# Fitting a minibinder to the helices of Gp57A

Gp57A, a chaperone for tail fiber formation, presents a long helical surface where leucine, isoleucine and valine lie among charged side chains. A binder must cover those greasy patches while accommodating their polar neighbors.

Target sequence: MTEQTQNQTQQLQNDVLILKARVFDLNEIIQGKEQELTNHRQLVGQICQLLEIDGSQGVSADALIGAIKALLPEADEAKADDEAIDRSKA

The starting minibinder has 92 residues and meets the target with two helices.

Starting sequence: GEEKLIKRTFKYRQEAFARRFREKMEKITKAAKKAIAFIKFLKKRKKGNNKDDKKYTKETRKLAENLIKQLMKNMKEEEEDLKEFKEFKKEI

The predicted pose of the binder on its target:
């Protein structure tokens, strides 16, 4: 009888330790995800620099894609501009 | 005794968890660096050759666009995950 109560108390003590470890794991997850996001924002910043656009306030995917398309507007119009290239080759 | 074993078990789980985060971060980082490389290539071609390379250059631009879409989607998902973890932590 007393031994079973002592076992239940020990199980509860073990449960508390497990819950504390889960909180520690959550803190590690949060710190890891924050670092991951910081690294990726730096890479997006490099992309913004290459595309010569302002990314200091954040940037959308559409803005980045638009800037990439603007790098080669002739490539989008190449279907219509193949003739123009021969025309203006002079 | 038991406390020491429980603490060692938690340490092993932490190490596996950190490895999973590192692996995911490496995947996203590789995609971003590849997009950077394609954009650098596109900038170089903008200055230069307009011949038969137009098809290849257009394909490379499309690849860069797709990598950017995937990068920004992944970052949005990670921001949402972070918000959920922070909110769950507050509940505890």
């Amino acid at each position: 009888m007393t031994e079973q109560t002592q076992n239940q108390t020990q199980q509860l003590q073990n449960d508390v330790l497990i819950l504390k470890a889960r909180v520690f794991d959550l803190n590690e997850i949060i710190q890891g995800k924050e670092q991951e996001l910081t690294n990726h924002r730096q890479l997006v910043g490099q992309i913004c620099q290459l595309l010569e656009i302002d990314g200091s306030q954040g940037v959308s995917a559409d803005a980045l894609i638009g800037a990439i398309k603007a790098l080669l507007p002739e490539a989008d119009e190449a279907k219509a501009d193949d003739e123009a290239i021969d025309r203006s080759k002079a | 005794g038991e406390e020491k074993l429980i603490k060692r078990t938690f340490k092993y789980r932490q190490e596996a968890f950190a490895r999973r985060f590192r692996e995911k971060m490496e995947k996203i980082t590789k995609a971003a660096k590849k997009a950077i490389a394609f954009i650098k290539f596109l900038k170089k071609r903008k200055k230069g050759n307009n011949k038969d390379d137009k098809k290849y250059t257009k394909e490379t631009r499309k690849l860069a666009e797709n990598l950017i879409k995937q990068l920004m989607k992944n970052m949005k998902e990670e921001e949402e995950d972070l918000k959920e973890f922070k909110e769950f932590k507050k509940e505890i």

All structures and outcomes here are computed predictions, and experiments might disagree. Each trial mutates the incumbent, the best design so far.

## Trial 1: Glu78→Gln and Phe85→Tyr

According to the prediction, this variant binds far worse than the incumbent. Binder Glu78 originally touches target Leu37, and binder Phe85 rests on target Leu26, Ile29 and Ile30. A tyrosine hydroxyl may suit that greasy patch poorly, but the variant cannot be placed reliably, and neither mutation is isolated.

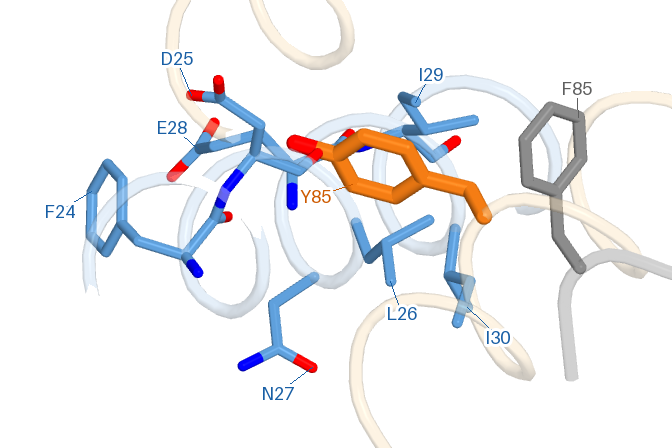
Phe85→Tyr overlaid on the earlier pose near target Leu26, Ile29 and Ile30, with the old side chain gray, the new orange and target residues blue. In every panel, a dashed line is a polar contact in that particular model; the text counts only contacts that most of the models share.

## Trial 2: Phe21→Ile and Lys89→Glu

Following these mutations, the target is predicted to be bound far more weakly. In the incumbent, Phe21 lies against target Lys33, while Lys89 hydrogen-bonds to target Asn27 and touches target Ile30. No dependable complex emerges; either the lost ring or the reversed charge could be responsible.

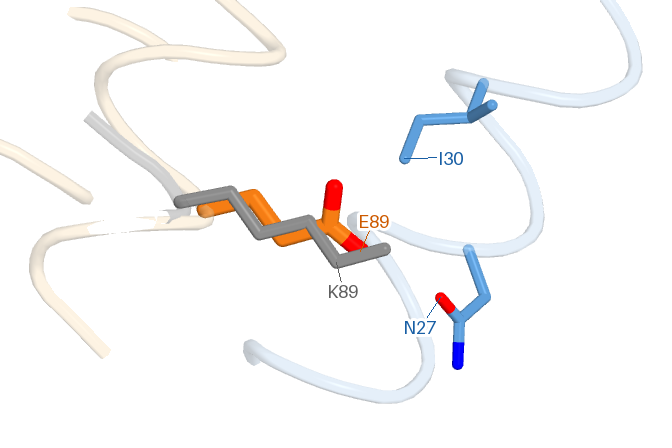
Lys89→Glu beside target Asn27 and Ile30.

## Trial 3: Ile68→Val

Given Ile68→Val, the model expects improved binding. On the binder's second helix, isoleucine touches target Ile47, Leu64, Ile65 and Ile68; valine keeps target Leu64 and Ile68. Nearby, binder Met72 gains target Val44. A smaller, still hydrophobic side chain may let the helices settle together more comfortably. Val68 is carried forward.

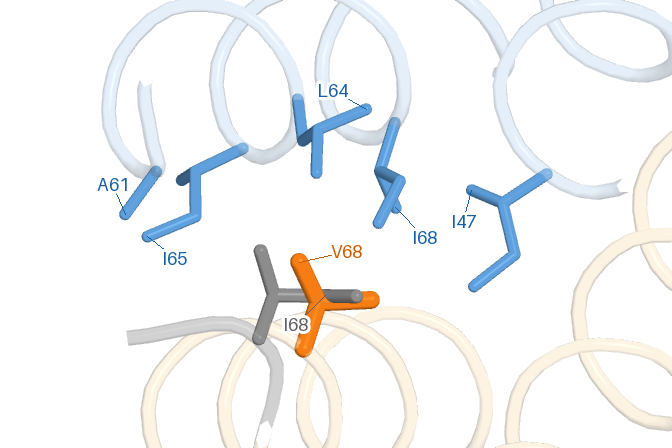
Ile68→Val among target Ile47, Leu64, Ile65 and Ile68.

## Trial 4: Lys43→Asp and Glu65→Gln

This variant is predicted to bind far worse than the incumbent. Binder Lys43 hydrogen-bonds to the backbone of target Leu50, and binder Glu65 lies across target Ile65, Ile68 and Lys69. Aspartate lacks lysine's reach and its hydrogen-bond donor, a plausible cost, although the new arrangement is too uncertain to inspect.

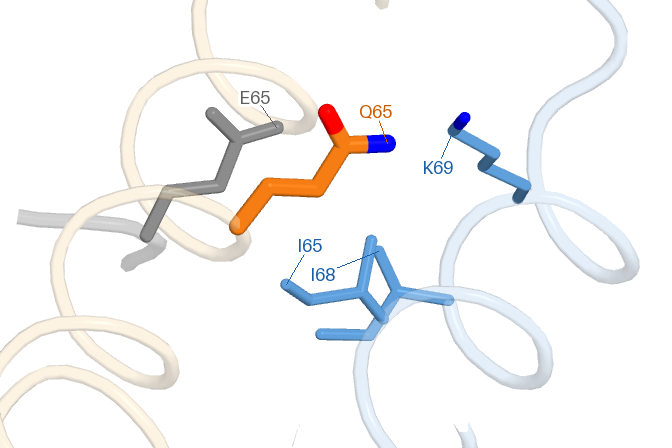
Glu65→Gln beside target Ile65, Ile68 and Lys69.

## Trial 5: Leu42→Glu and Arg61→Gln

After these mutations, the target is expected to be bound far less well. Binder Leu42 covers target Leu71, while binder Arg61 runs along target Ile68, Lys69 and Leu72, donating hydrogen bonds to the backbone. The variant has no trustworthy placement. A carboxylate against leucine could be costly, as could losing arginine's contacts.

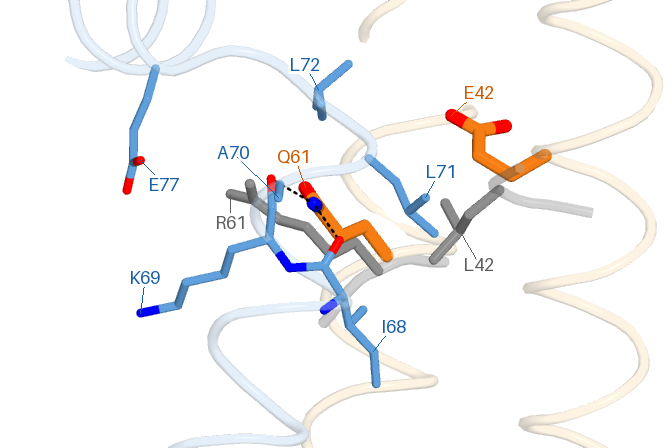
Leu42→Glu and Arg61→Gln near target Ile68, Lys69, Leu71 and Leu72.

## Trial 6: Ile36→Met and Ile92→Leu

With this pair, the model expects stronger binding. On the binder's first helix, Met36 retains contact with target Gln46, Ile47 and Leu50, while the terminal Leu92 only grazes target Leu26. Salt bridges appear from binder Lys24 to target Glu36 and from binder Lys43 to target Glu52. Flexible methionine may ease the fit, but the credit cannot be divided. Both mutations join the incumbent.

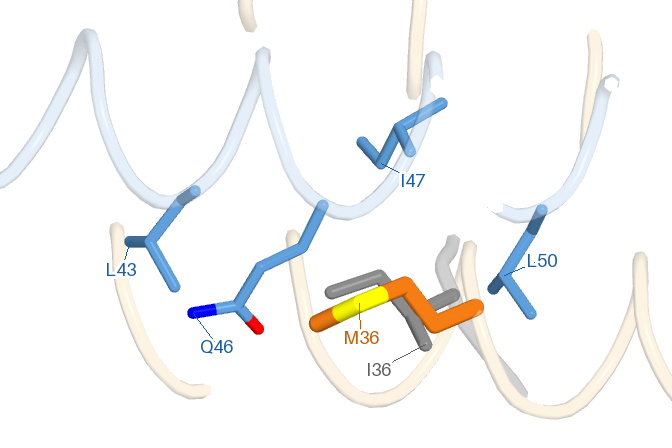
Ile36→Met beside target Leu43, Gln46, Ile47 and Leu50.

## Trial 7: Phe10→Ser and Lys51→Phe

The prediction has this variant binding far worse. Binder Phe10 rests on target Ala21, whereas serine merely brushes target Phe24. Binder position 51 makes no lasting contact in either form, and binder Lys24 loses its salt bridge. Reduced hydrophobic cover may contribute, though an indirect effect of Phe51 remains possible.

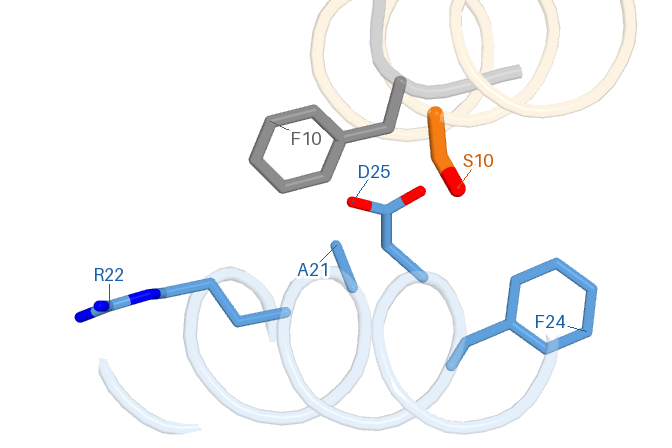
Phe10→Ser near target Ala21 and Phe24.

## Trial 8: Lys46→Ile and Thr57→Met

Following these mutations, the modelled hold on the target is far weaker. Binder Lys46 reaches target Leu71, but isoleucine loses that contact; binder Met57 touches target Leu72 as threonine does. Lysine's long hydrocarbon stem may provide packing that a shorter, branched residue cannot.

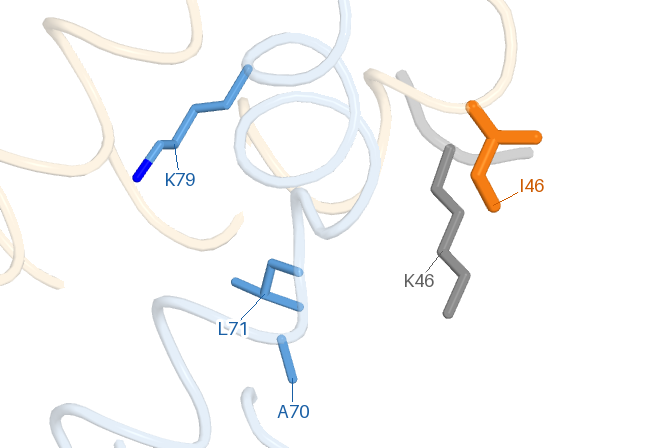
Lys46→Ile near target Ala70, Leu71 and Lys79.

## Trial 9: Lys24→Ala and Glu65→Ile

Given this pair, the model expects greatly diminished binding. Alanine removes the salt bridge to target Glu36. Isoleucine keeps glutamate's neighbors, target Ile65, Ile68 and Lys69, but binder Arg61 loses its hydrogen bond to the backbone of target Lys69. Either polar loss could matter.

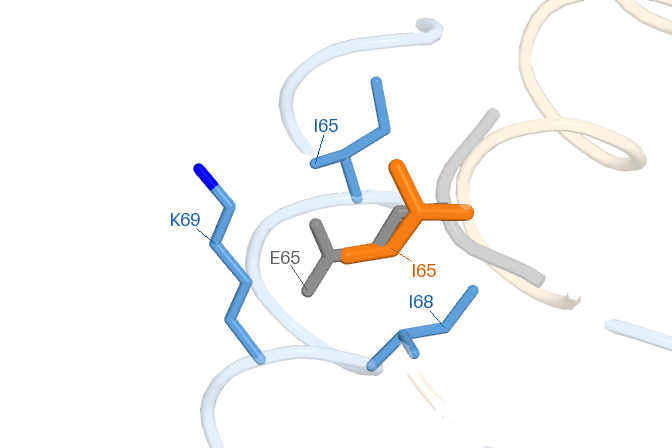
Glu65→Ile against target Ile65, Ile68 and Lys69.

## Trial 10: Ile28→Leu

According to the prediction, the Ile28→Leu variant binds far worse. Ile28, on the binder's first helix, sits against target His40; with leucine, no reliable arrangement is found. These side chains are isomers, so the position appears sensitive to shape, perhaps needing isoleucine's branch close to the backbone.

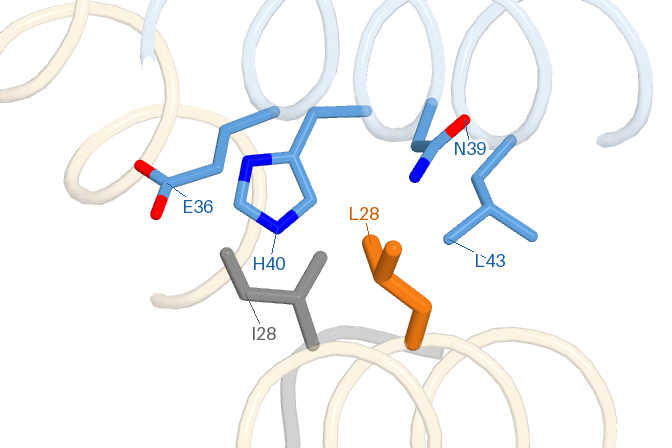
Ile28→Leu near target His40 and Leu43.

## Trial 11: Lys43→Val and Leu92→Gly

After these mutations, the target is predicted to be bound less well. Binder Val43 still touches target Leu71 but gives up lysine's hydrogen bond to target Leu50 and salt bridge to target Glu52. Glycine removes only a glancing contact with target Leu26. The polar losses seem the likelier cause, though they are not tested separately.

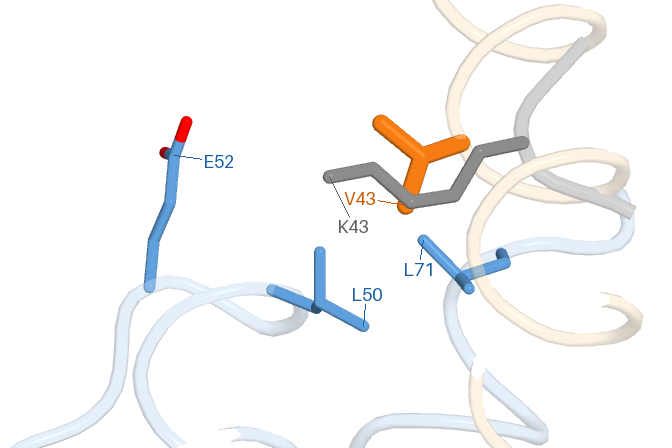
Lys43→Val beside target Leu50, Glu52 and Leu71.

## Trial 12: Arg61→Gln

Given Arg61→Gln alone, the model expects essentially unaltered binding. Glutamine loses arginine's packing but hydrogen-bonds to the backbone of target Ile68 and Lys69, which may compensate. This points toward Leu42→Glu, or the combination, as the problem in trial 5, although the incumbent has since changed. Arg61 stays.

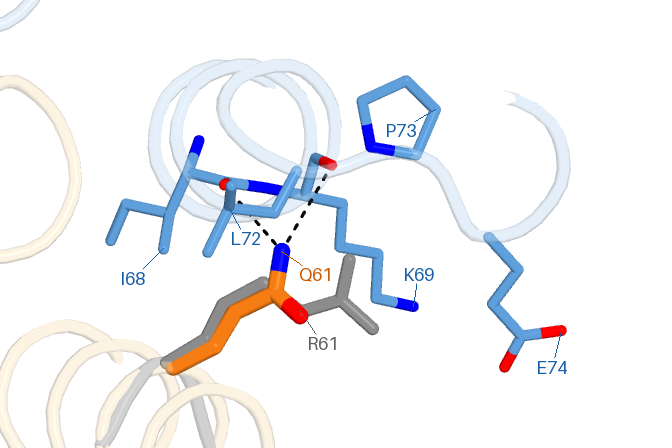
Arg61→Gln near target Ile68, Lys69 and Leu72.

## Trial 13: Glu79→Val and Leu82→Tyr

This variant is computed to bind far worse than the incumbent. Binder Glu79 forms a salt bridge with target Arg41, and binder Leu82 fits against target Ile30 and Glu34. Valine cannot pair with a charge and tyrosine may crowd its neighbors, but without a credible structure both explanations remain tentative.

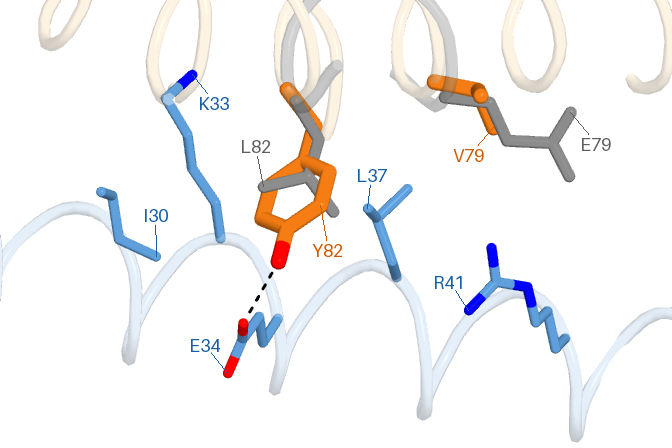
Glu79→Val and Leu82→Tyr near target Ile30, Glu34, Leu37 and Arg41.

## Trial 14: Phe21→Met and Phe85→Ala

Following these mutations, the target is expected to be held far more weakly. Binder Met21 preserves contact with target Gly32 and Glu36. Binder Phe85 spans target Leu26, Ile29, Ile30 and Lys33, whereas alanine scarcely reaches Ile30. Uncovering this patch is a plausible cause, though methionine may contribute.

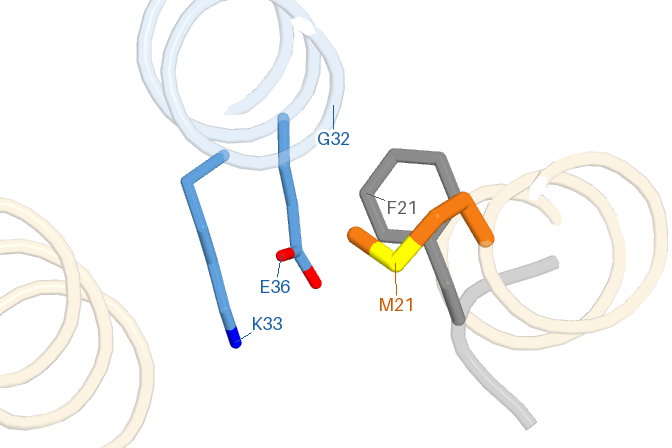
Phe21→Met beside target Gly32, Lys33 and Glu36.

## Trial 15: Lys7→Glu and Lys69→Glu

With both charges reversed, the model expects about the same binding. Binder position 7 has no persistent partner either way, and binder Glu69 leans on target Ile65 as lysine does. That contact probably uses the side chain's stem rather than its charge. Neither mutation is kept.

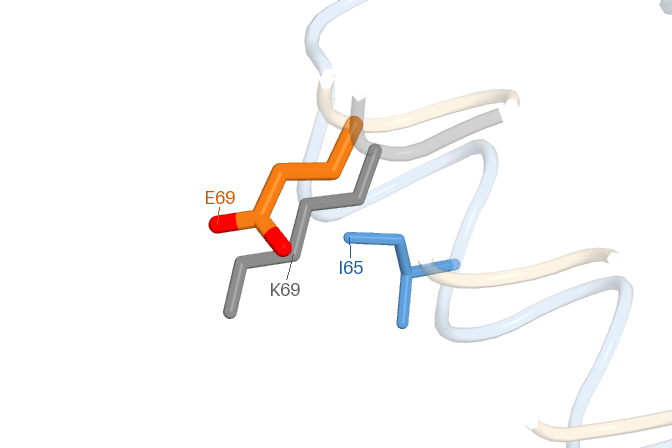
Lys69→Glu beside target Ile65.

## Trial 16: Met25→Asp and Lys40→Phe

According to the prediction, this variant binds better than the incumbent. Binder Met25 touches target Glu36 and Asn39; aspartate hydrogen-bonds to target His40, despite sitting near the like charge of target Glu36. Binder Phe40 only skims target Leu50, where lysine rests more fully.

The binder also shifts: its Phe10 and Gln14 gain target Leu26, while its Lys24 stops packing against target Glu36. The new hydrogen bond and seating may outweigh the repulsion, but neither mutation is isolated. Both are kept.

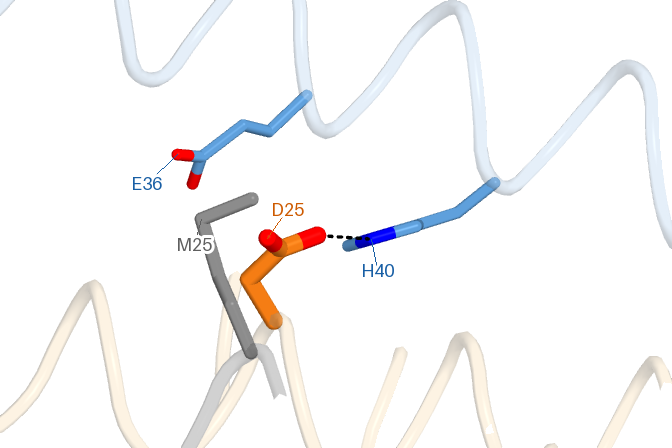
Met25→Asp near target Glu36 and His40, with the old binder overlaid on the new pose.

## The resulting design

The best design carries Met25→Asp, Ile36→Met, Lys40→Phe, Ile68→Val and Ile92→Leu. It is predicted to bind far better than the start, with a confidently modelled interface.

Final sequence: GEEKLIKRTFKYRQEAFARRFREKDEKITKAAKKAMAFIFFLKKRKKGNNKDDKKYTKETRKLAENLVKQLMKNMKEEEEDLKEFKEFKKEL

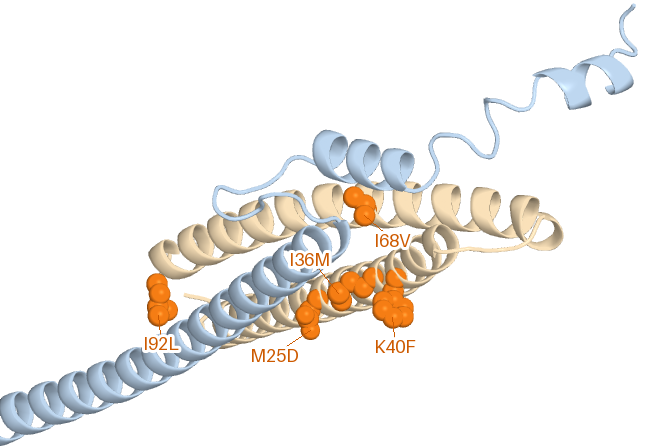
The whole final complex, with the target pale blue, the binder pale orange and the mutated side chains as orange spheres.

## What Gp57A wants from a binder

The predictions favor a long hydrophobic seam with carefully fitted shapes. Binder Met36, Ile39, Leu42, Val68 and Met72 cover the region around target Ile47, Leu50, Leu64, Ile68 and Leu71, while binder Phe85 covers target Leu26, Ile29 and Ile30. Single mutations give the firmest lessons: valine is preferred to isoleucine at binder position 68, isoleucine is strongly preferred to leucine at 28, and either arginine or glutamine can bond to the target backbone from 61.

Paired mutations suggest, less certainly, keeping long lysines at binder positions 43 and 46, binder Glu79 opposite target Arg41, and a hydrogen-bond acceptor at binder position 25 facing target His40. Charge reversal at binder positions 7 and 69 appears tolerated.

With the same caution, the predictions disfavor a carboxylate at binder position 42, small replacements for the binder's Phe10 or Phe85, and tyrosine at its positions 82 or 85. Added hydrophobicity appears to be no substitute for suitable reach, branching and polar partners.